# Exploring an antibody interface with ribosomal protein uL24

Our target was large ribosomal subunit protein uL24 from Buchnera aphidicola subsp. Baizongia pistaciae: MAAKIKKNDQVIVLIGKDKGKIGIVRKVIAKSKVIVEGVNIVKKHTKPSPSQNKKGGIVEQESSINISNIAILNPTTKKSDRIGFRVKNGKKVRFFKSNNTICN

We started from this antibody Fv: VH: QVQLQQSGPRLVRPSQTLSLTCAISGDSVSEDLVTWNWIRQSPSRGLEWLGYTMYFDSWINDYAVSVKSRITVNPDTSRNQFTLQLNSVTPEDTALYYCARIDYVTYEEYWGQGTLVTVSS VL: QSALTQPASVSGSPGQSITISCTGTSSNIGNRSYISWYQQHPDKAPKVLLYYISKRQSGVSSRFSGSKSGNTASLTISGLQAEDQADYHCSSFVRGNTFVFGGGTKLTVL

Structure prediction before any mutation:
């Protein structure tokens, strides 16, 4: 199945503590989770590893969120939107449902 | 064309509240997917983002950690403007204050003209 | 202290190329895609030149280009002109809609 949300899509968070935050999808984890740049930042303890030149400490990094908690942004309408699929020249392509423009 | 016009006092005494207004023309403060920001500039700290308000189903705010305990940014839909309120100011809050509209879909930015605020007795 | 480090000043002669650096950490530069550069003439508000590291804002000359390597973003101005004399700031959008700035760089055209 073709994925509705892909790496590099610009999305907005719909609910929760990060509602209204806008970011770029960094990766898709299975069909249900995504990592979005700047969203769901958590603190992670890292172990020192002299053999890997790691000092250890506390780092902040994005944790995954449920894909149902985001919506893609349509650059033409400047609003959140939904994705549809069509076949063009034998290939499945994504379209923004609100204005039928091709989604990369 | 979007334009931002700032107003407010130029001199504020220590411990008082700094209040600035940013009037919007060519757009609505409730425009979806944009943030209405305050940024300040001083010789010692350079440019410093302070906070925003935005409308997305409801009014959402976020603030820089350095001022989070003292700052409020409020929309005013009836006058189509937004305001900065910074409590308990000190001379270190002396700066040139800018308001700015940032559009995260088109990446357009519109900045106000700047307001120099001096905090001194 | 600024979250992002820029040189305090740079200079160049007309027609030359100059580069202004903006150095941070992995969390505010290395792993960030939305990095911007601003030009600020005296007594004027900053004006965005580049966003997303290297994309030029509408109306910005192709003489302005941007790149990133590791934890350093760079602004390059080629064919330096007198009107390029200004302050230049970098910024990074670190938590969705929030951002930090570099300390600024004064460019002098000799």

The site lay mostly on strands. It mixed hydrophobic target residues, including Ile12, Ile22 and Leu73, with polar Gln10 and charged residues such as Lys19, Glu37, Glu60, Glu62 and Lys78.

Binder residues are marked VH or VL, and numbering is sequential along each chain. Every structure and outcome here was computed, with no measurement behind it.

## VL N31S/R32K

VL Asn31 made a backbone hydrogen bond to target Arg26, while VL Arg32 sat near that like charge and paired with target Glu62. When it came to N31S/R32K, predicted binding got far worse. No reliable pose emerged. Lysine kept the charge, so arginine's geometry or the asparagine may have mattered.

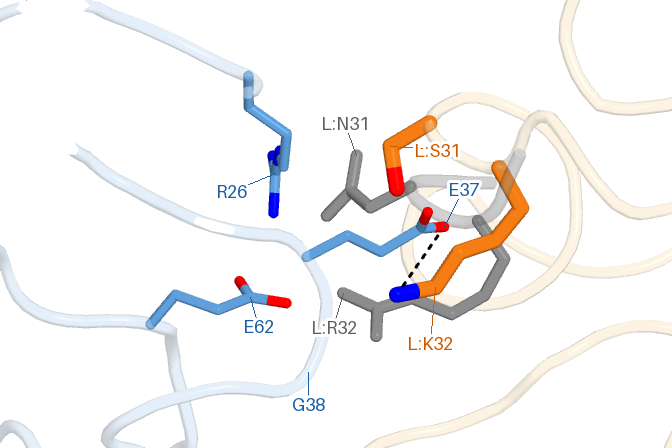
VL N31S/R32K, with old side chains gray, new ones orange, and target Arg26, Glu37 and Glu62 blue. Only one of the repeated predictions is pictured each time, with dashes for its possible hydrogen bonds; the text goes by what most predictions agree on, which may be fewer bonds.

## VH V105I/Y107Q and VL S33T

VH Val105 rested against target Pro75 and Lys78; VH Tyr107 and VL Ser33 hydrogen-bonded to target Gln10 and Glu37, respectively. What happened to modelled binding was that it stayed put. VH Ile105 reached target Leu73 and VL Thr33 kept its bonds, but VH Gln107 only grazed target Gln10. Gains and losses perhaps cancelled.

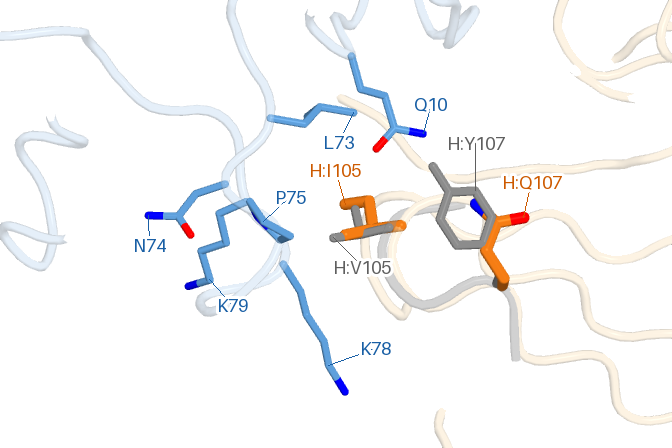
VH V105I/Y107Q with target Gln10, Leu73, Pro75 and Lys78.

## VH Y104F

VH Tyr104, in CDR-H3, lay against target Ile22 and made a backbone hydrogen bond to Gln10. For Y104F, the predicted outcome was a gain of affinity, and this mutant became the current lead. Both contacts survived, and VH Leu33 also reached target Ile22, although VH Asp103 lost its salt bridge. Removing the hydroxyl probably suited this hydrophobic spot.

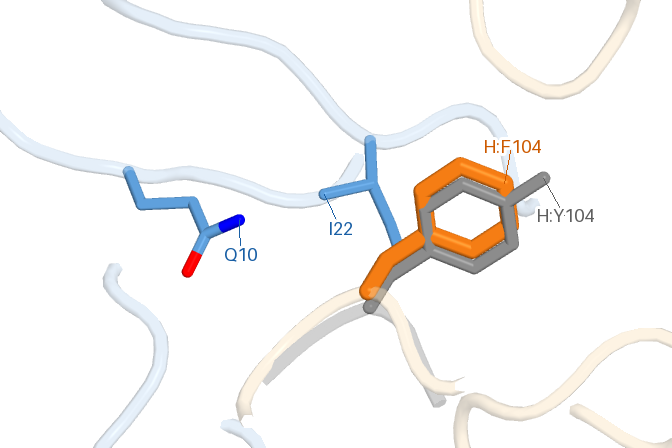
VH Y104F with target Gln10 and Ile22.

## VH M54L and VL R95Y

VH Met54 covered target Gly20; VL Arg95 leaned on target Ile41 and formed a salt bridge with Glu60. Computed affinity came back far below the current lead's. This mutant could not be placed confidently. Losing the charge or branching the side chain beside target Gly20 might have been responsible.

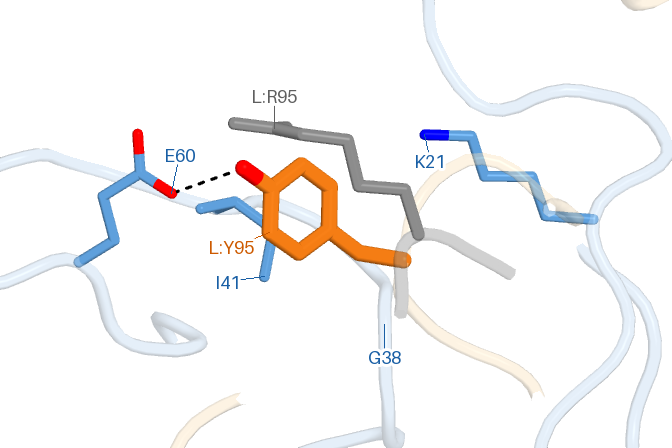
VL R95Y with target Lys21, Ile41 and Glu60.

## VH M54N/F56Y and VL G96M

VH Met54 and Phe56 shared target Gly20, with the ring also covering Ile12, Leu14 and Lys19. VL Gly96 bonded backbone to backbone with target Gly38. Now, with these substitutions, predicted binding got much worse. No dependable pose remained. Added polarity may have spoiled the hydrophobic patch, or methionine crowded the paired backbones.

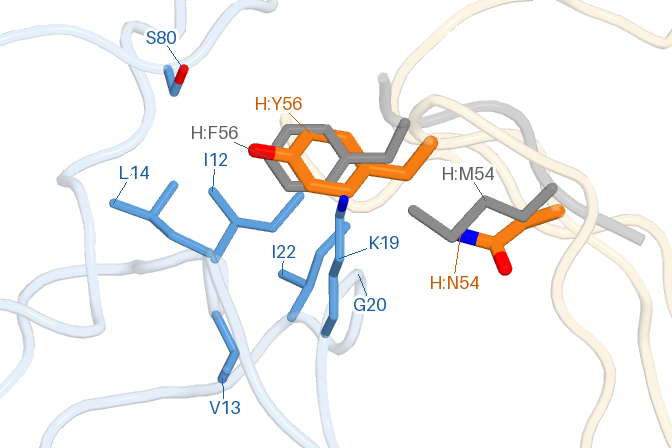
VH M54N/F56Y with target Ile12, Leu14, Lys19 and Gly20.

## VH V105F and VL R95N

VH Val105 touched target Pro75 and Lys78, and VL Arg95 held target Ile41 and Glu60. What happened to predicted binding was that it went down. VH Phe105 spread onto target Gln10, Leu73 and Asn74, while VH Leu33 lost its packing. VL Asn95 bonded to target Lys21 but gave up the salt bridge. Either crowding or lost charge could have outweighed the additions.

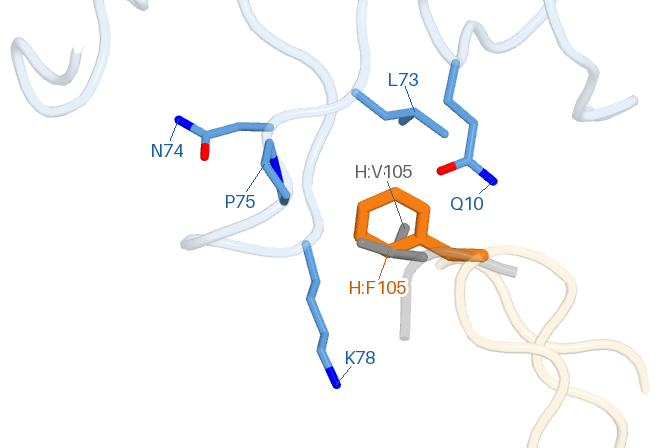
VH V105F with target Gln10, Leu73, Asn74, Pro75 and Lys78.

## VH F56L/V105I and VL F99S

VH Phe56 covered target Ile12, Leu14, Lys19 and Gly20, VH Val105 met target Pro75 and Lys78, and VL Phe99 had no lasting contact. The prediction was essentially no change in affinity. VH Leu56 kept only target Ile12 and Lys19, while VH Ile105 added target Leu73, possibly compensating.

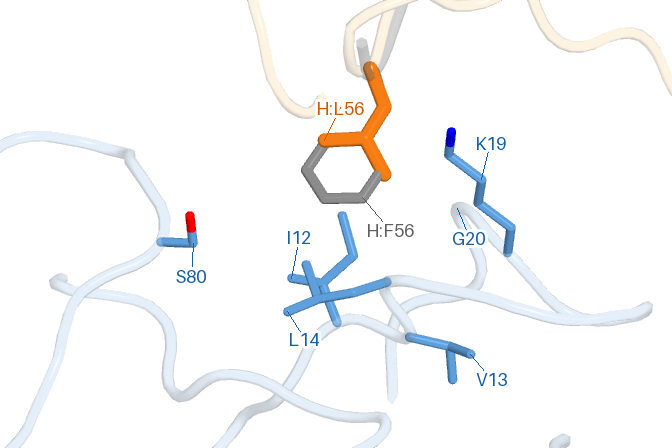
VH F56L with target Ile12, Leu14, Lys19 and Gly20.

## VH F104Y/Y107Q

VH Phe104 sat on target Ile22, and both it and VH Tyr107 bonded to target Gln10. Computed affinity came back sharply down. The restored tyrosine kept its contacts, but VH Gln107 lost the hydrogen bond, and VH Leu33 left target Ile22 and Leu73. Undoing the earlier gain probably hurt, and Y107Q now lacked the substitutions that may have offset it before.

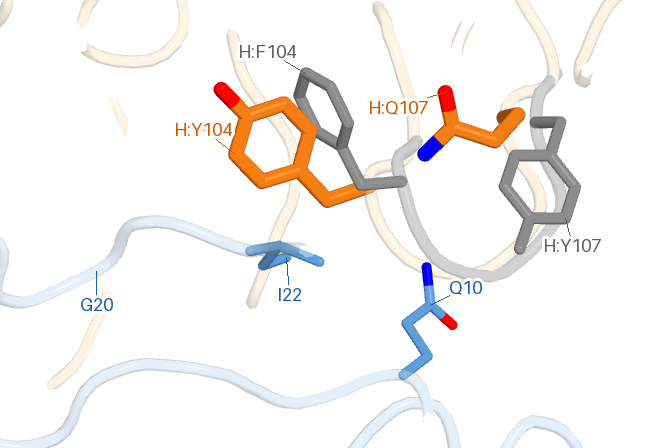
VH F104Y/Y107Q with target Gln10, Gly20 and Ile22.

## VH Y107H and VL S33N/I35V

VH Tyr107 bonded to target Gln10 and VL Ser33 to target Glu37; VL Ile35 made no consistent contact. When it came to this mutant, predicted binding got worse. VL Asn33 kept the bonds, but VH His107 merely brushed target Gln10, and VH Leu33 lost packing. Histidine may have been too short, even with VL Tyr52 now bonding to that glutamine.

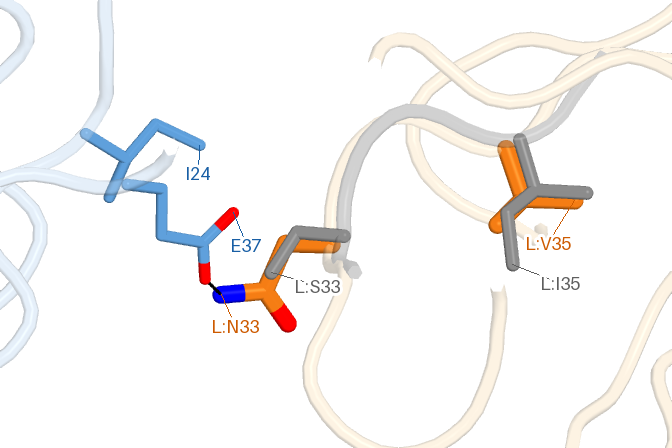
VL S33N/I35V with target Ile24 and Glu37.

## VH L33D/I60Y

VH Leu33 nestled against target Ile22, Leu73 and Lys79, and VH Ile60 against target Lys19. What happened to modelled binding was that it fell steeply. No trustworthy pose was found. A carboxylate among hydrophobic residues seemed a likely cost, though the bulky tyrosine could also have contributed.

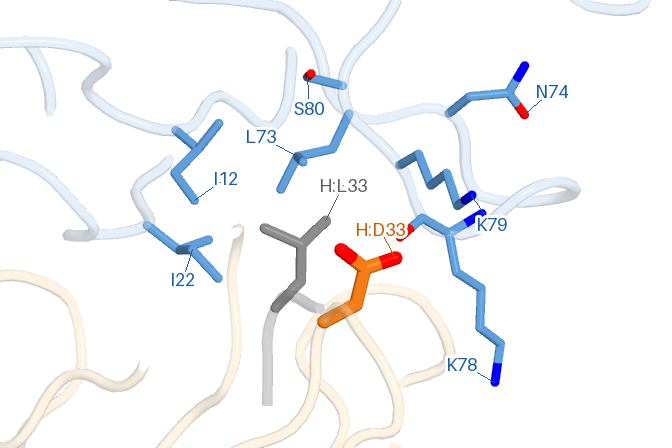
VH L33D with target Ile22, Leu73 and Lys79.

## VH L33V and VL Y34R

Again VH Leu33 began on target Ile22, Leu73 and Lys79, while VL Tyr34 scarcely reached target Glu37. The predicted outcome was a gain of affinity, and both substitutions joined the current lead. VH Val33 retained only target Leu73, but VL Arg34 hydrogen-bonded to the backbone of target Ile22. VH Asp103 regained target Lys78, and VL Tyr52 bonded to target Gln10. These polar contacts plausibly helped, though neither substitution was tested alone.

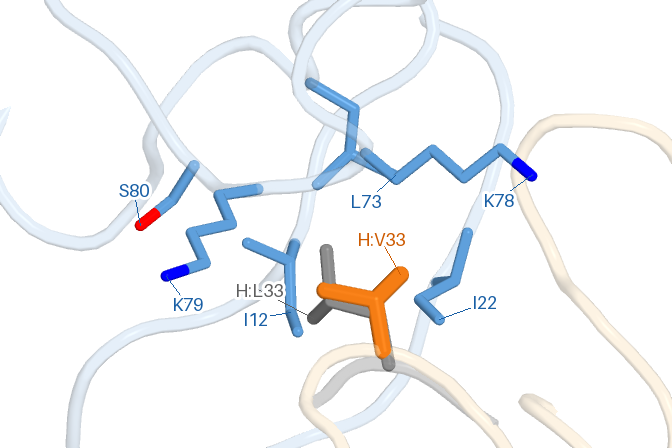
VH L33V with target Ile22, Leu73, Lys78 and Lys79.

## VH D57N/S58E and VL Q57P

VH Asp57 formed a salt bridge with target Lys19, which VH Ser58 only skimmed; VL Gln57 had no regular target partner. Computed affinity came back flat. VH Glu58 took over the bridge as VH Asn57 let go, suggesting that the flexible lysine accepted an acid from either position.

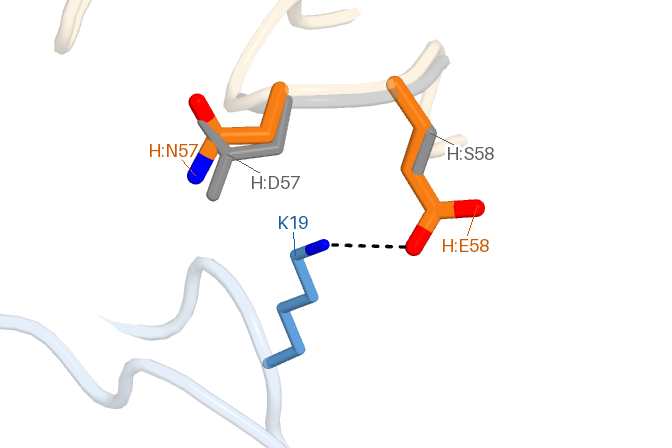
VH D57N/S58E with target Lys19.

## VH I60E/F104I/Y107S

VH Ile60 touched target Lys19, VH Phe104 engaged target Ile22 and Gln10, and VH Tyr107 bonded to that same glutamine. Now, with this trio, predicted binding got worse. VH Glu60 and Ile104 preserved their positions' contacts, but VH Ser107 lost touch and VH Asp57 released target Lys19. Shedding the aromatic rings may have contributed.

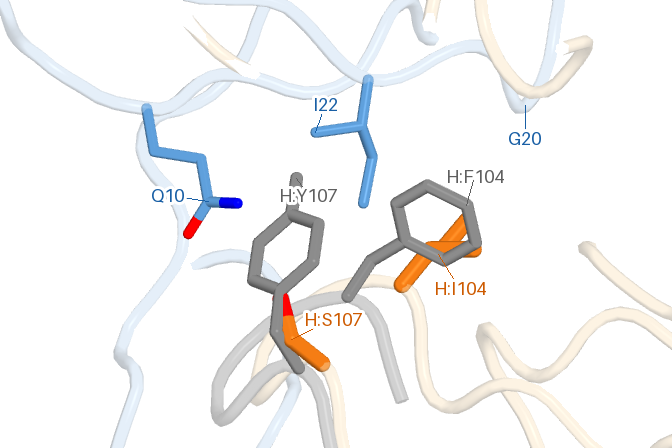
VH F104I/Y107S with target Gln10, Gly20 and Ile22.

## VH I60L/I102T/V105I

VH Ile60 met target Lys19, VH Val105 met target Pro75 and Lys78, and VH Ile102 had no persistent contact. What happened to predicted binding was that it went up slightly, and all three substitutions entered the current lead. VH Leu60 kept its contact, VH Thr102 gained none, and VH Ile105 again added target Leu73. That packing may have helped, although earlier mutants containing V105I had stayed level.

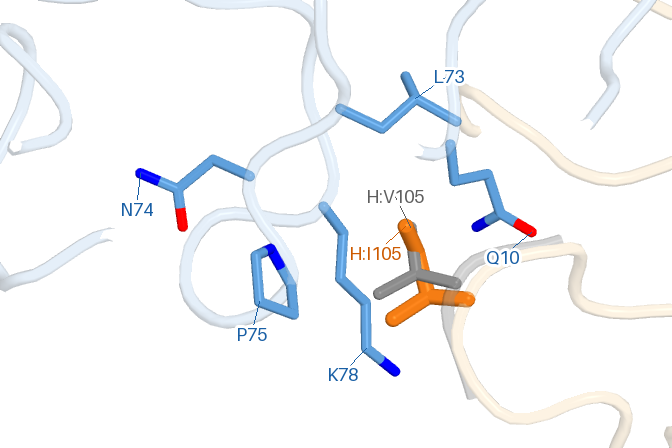
VH V105I with target Leu73, Pro75 and Lys78.

## VL N28E

VL Asn28, in CDR-L1, had no stable contact with the target. For N28E, the prediction was essentially unchanged affinity. Glutamate found no partner either, so the added charge probably lay too far away to matter.

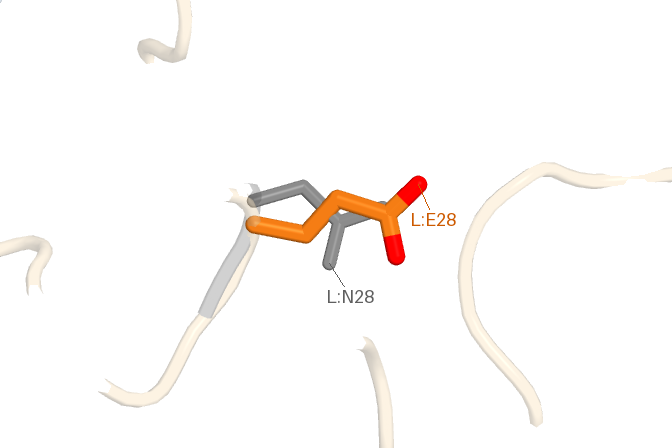
VL N28E, with no target residue near enough to draw.

## VH D103N and VL R32H

VH Asp103 paired with target Lys78; VL Arg32 paired with target Glu62 and touched Glu37. Computed affinity came back down. VL His32 hydrogen-bonded to target Glu37, but both salt bridges disappeared, as did the bond from VH Tyr107 to target Gln10. Those losses likely outweighed any eased repulsion from target Arg26.

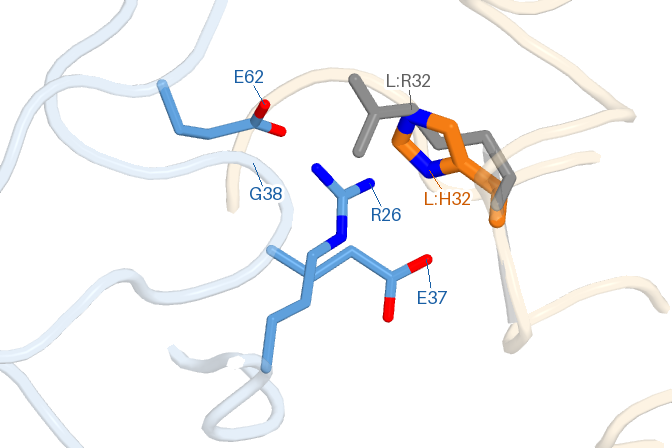
VL R32H with target Arg26, Glu37 and Glu62.

## VH L33V/I60L/I102T/Y104F/V105I and VL Y34R

The best design carried these substitutions and was predicted to bind far better than the start, with a confidently modelled interface: VH: QVQLQQSGPRLVRPSQTLSLTCAISGDSVSEDVVTWNWIRQSPSRGLEWLGYTMYFDSWLNDYAVSVKSRITVNPDTSRNQFTLQLNSVTPEDTALYYCARTDFITYEEYWGQGTLVTVSS VL: QSALTQPASVSGSPGQSITISCTGTSSNIGNRSRISWYQQHPDKAPKVLLYYISKRQSGVSSRFSGSKSGNTASLTISGLQAEDQADYHCSSFVRGNTFVFGGGTKLTVL

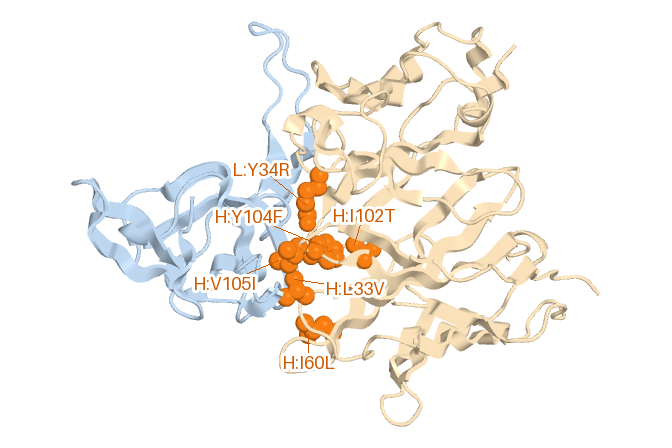
The final complex, with the target pale blue, the binder pale orange and the substituted side chains as orange spheres.

So what did this target want? The predictions favored hydrophobic side chains on its hydrophobic patches: VH Phe104 on target Ile22, VH Val33 and Ile105 on target Leu73, and VH Met54 and Phe56 around target Gly20. Only the preference for phenylalanine over tyrosine at VH 104 was isolated.

Around that packing, they favored complementary charges: VH Asp103 for target Lys78, and VL Arg32 and Arg95 for target Glu62 and Glu60. Hydrogen bonds completed the modelled interface, linking VH Tyr107 to target Gln10, VL Ser33 to target Glu37, and VL Arg34, Gly96 and Asn97 to the target backbone.

The predictions argued against an acid at VH 33, a ring at VH 105, shorter side chains at VH 107, and replacing VH Met54 or VL Arg32, Arg95 or Gly96. Each of those cautions came from combined substitutions, so the individual costs remained uncertain.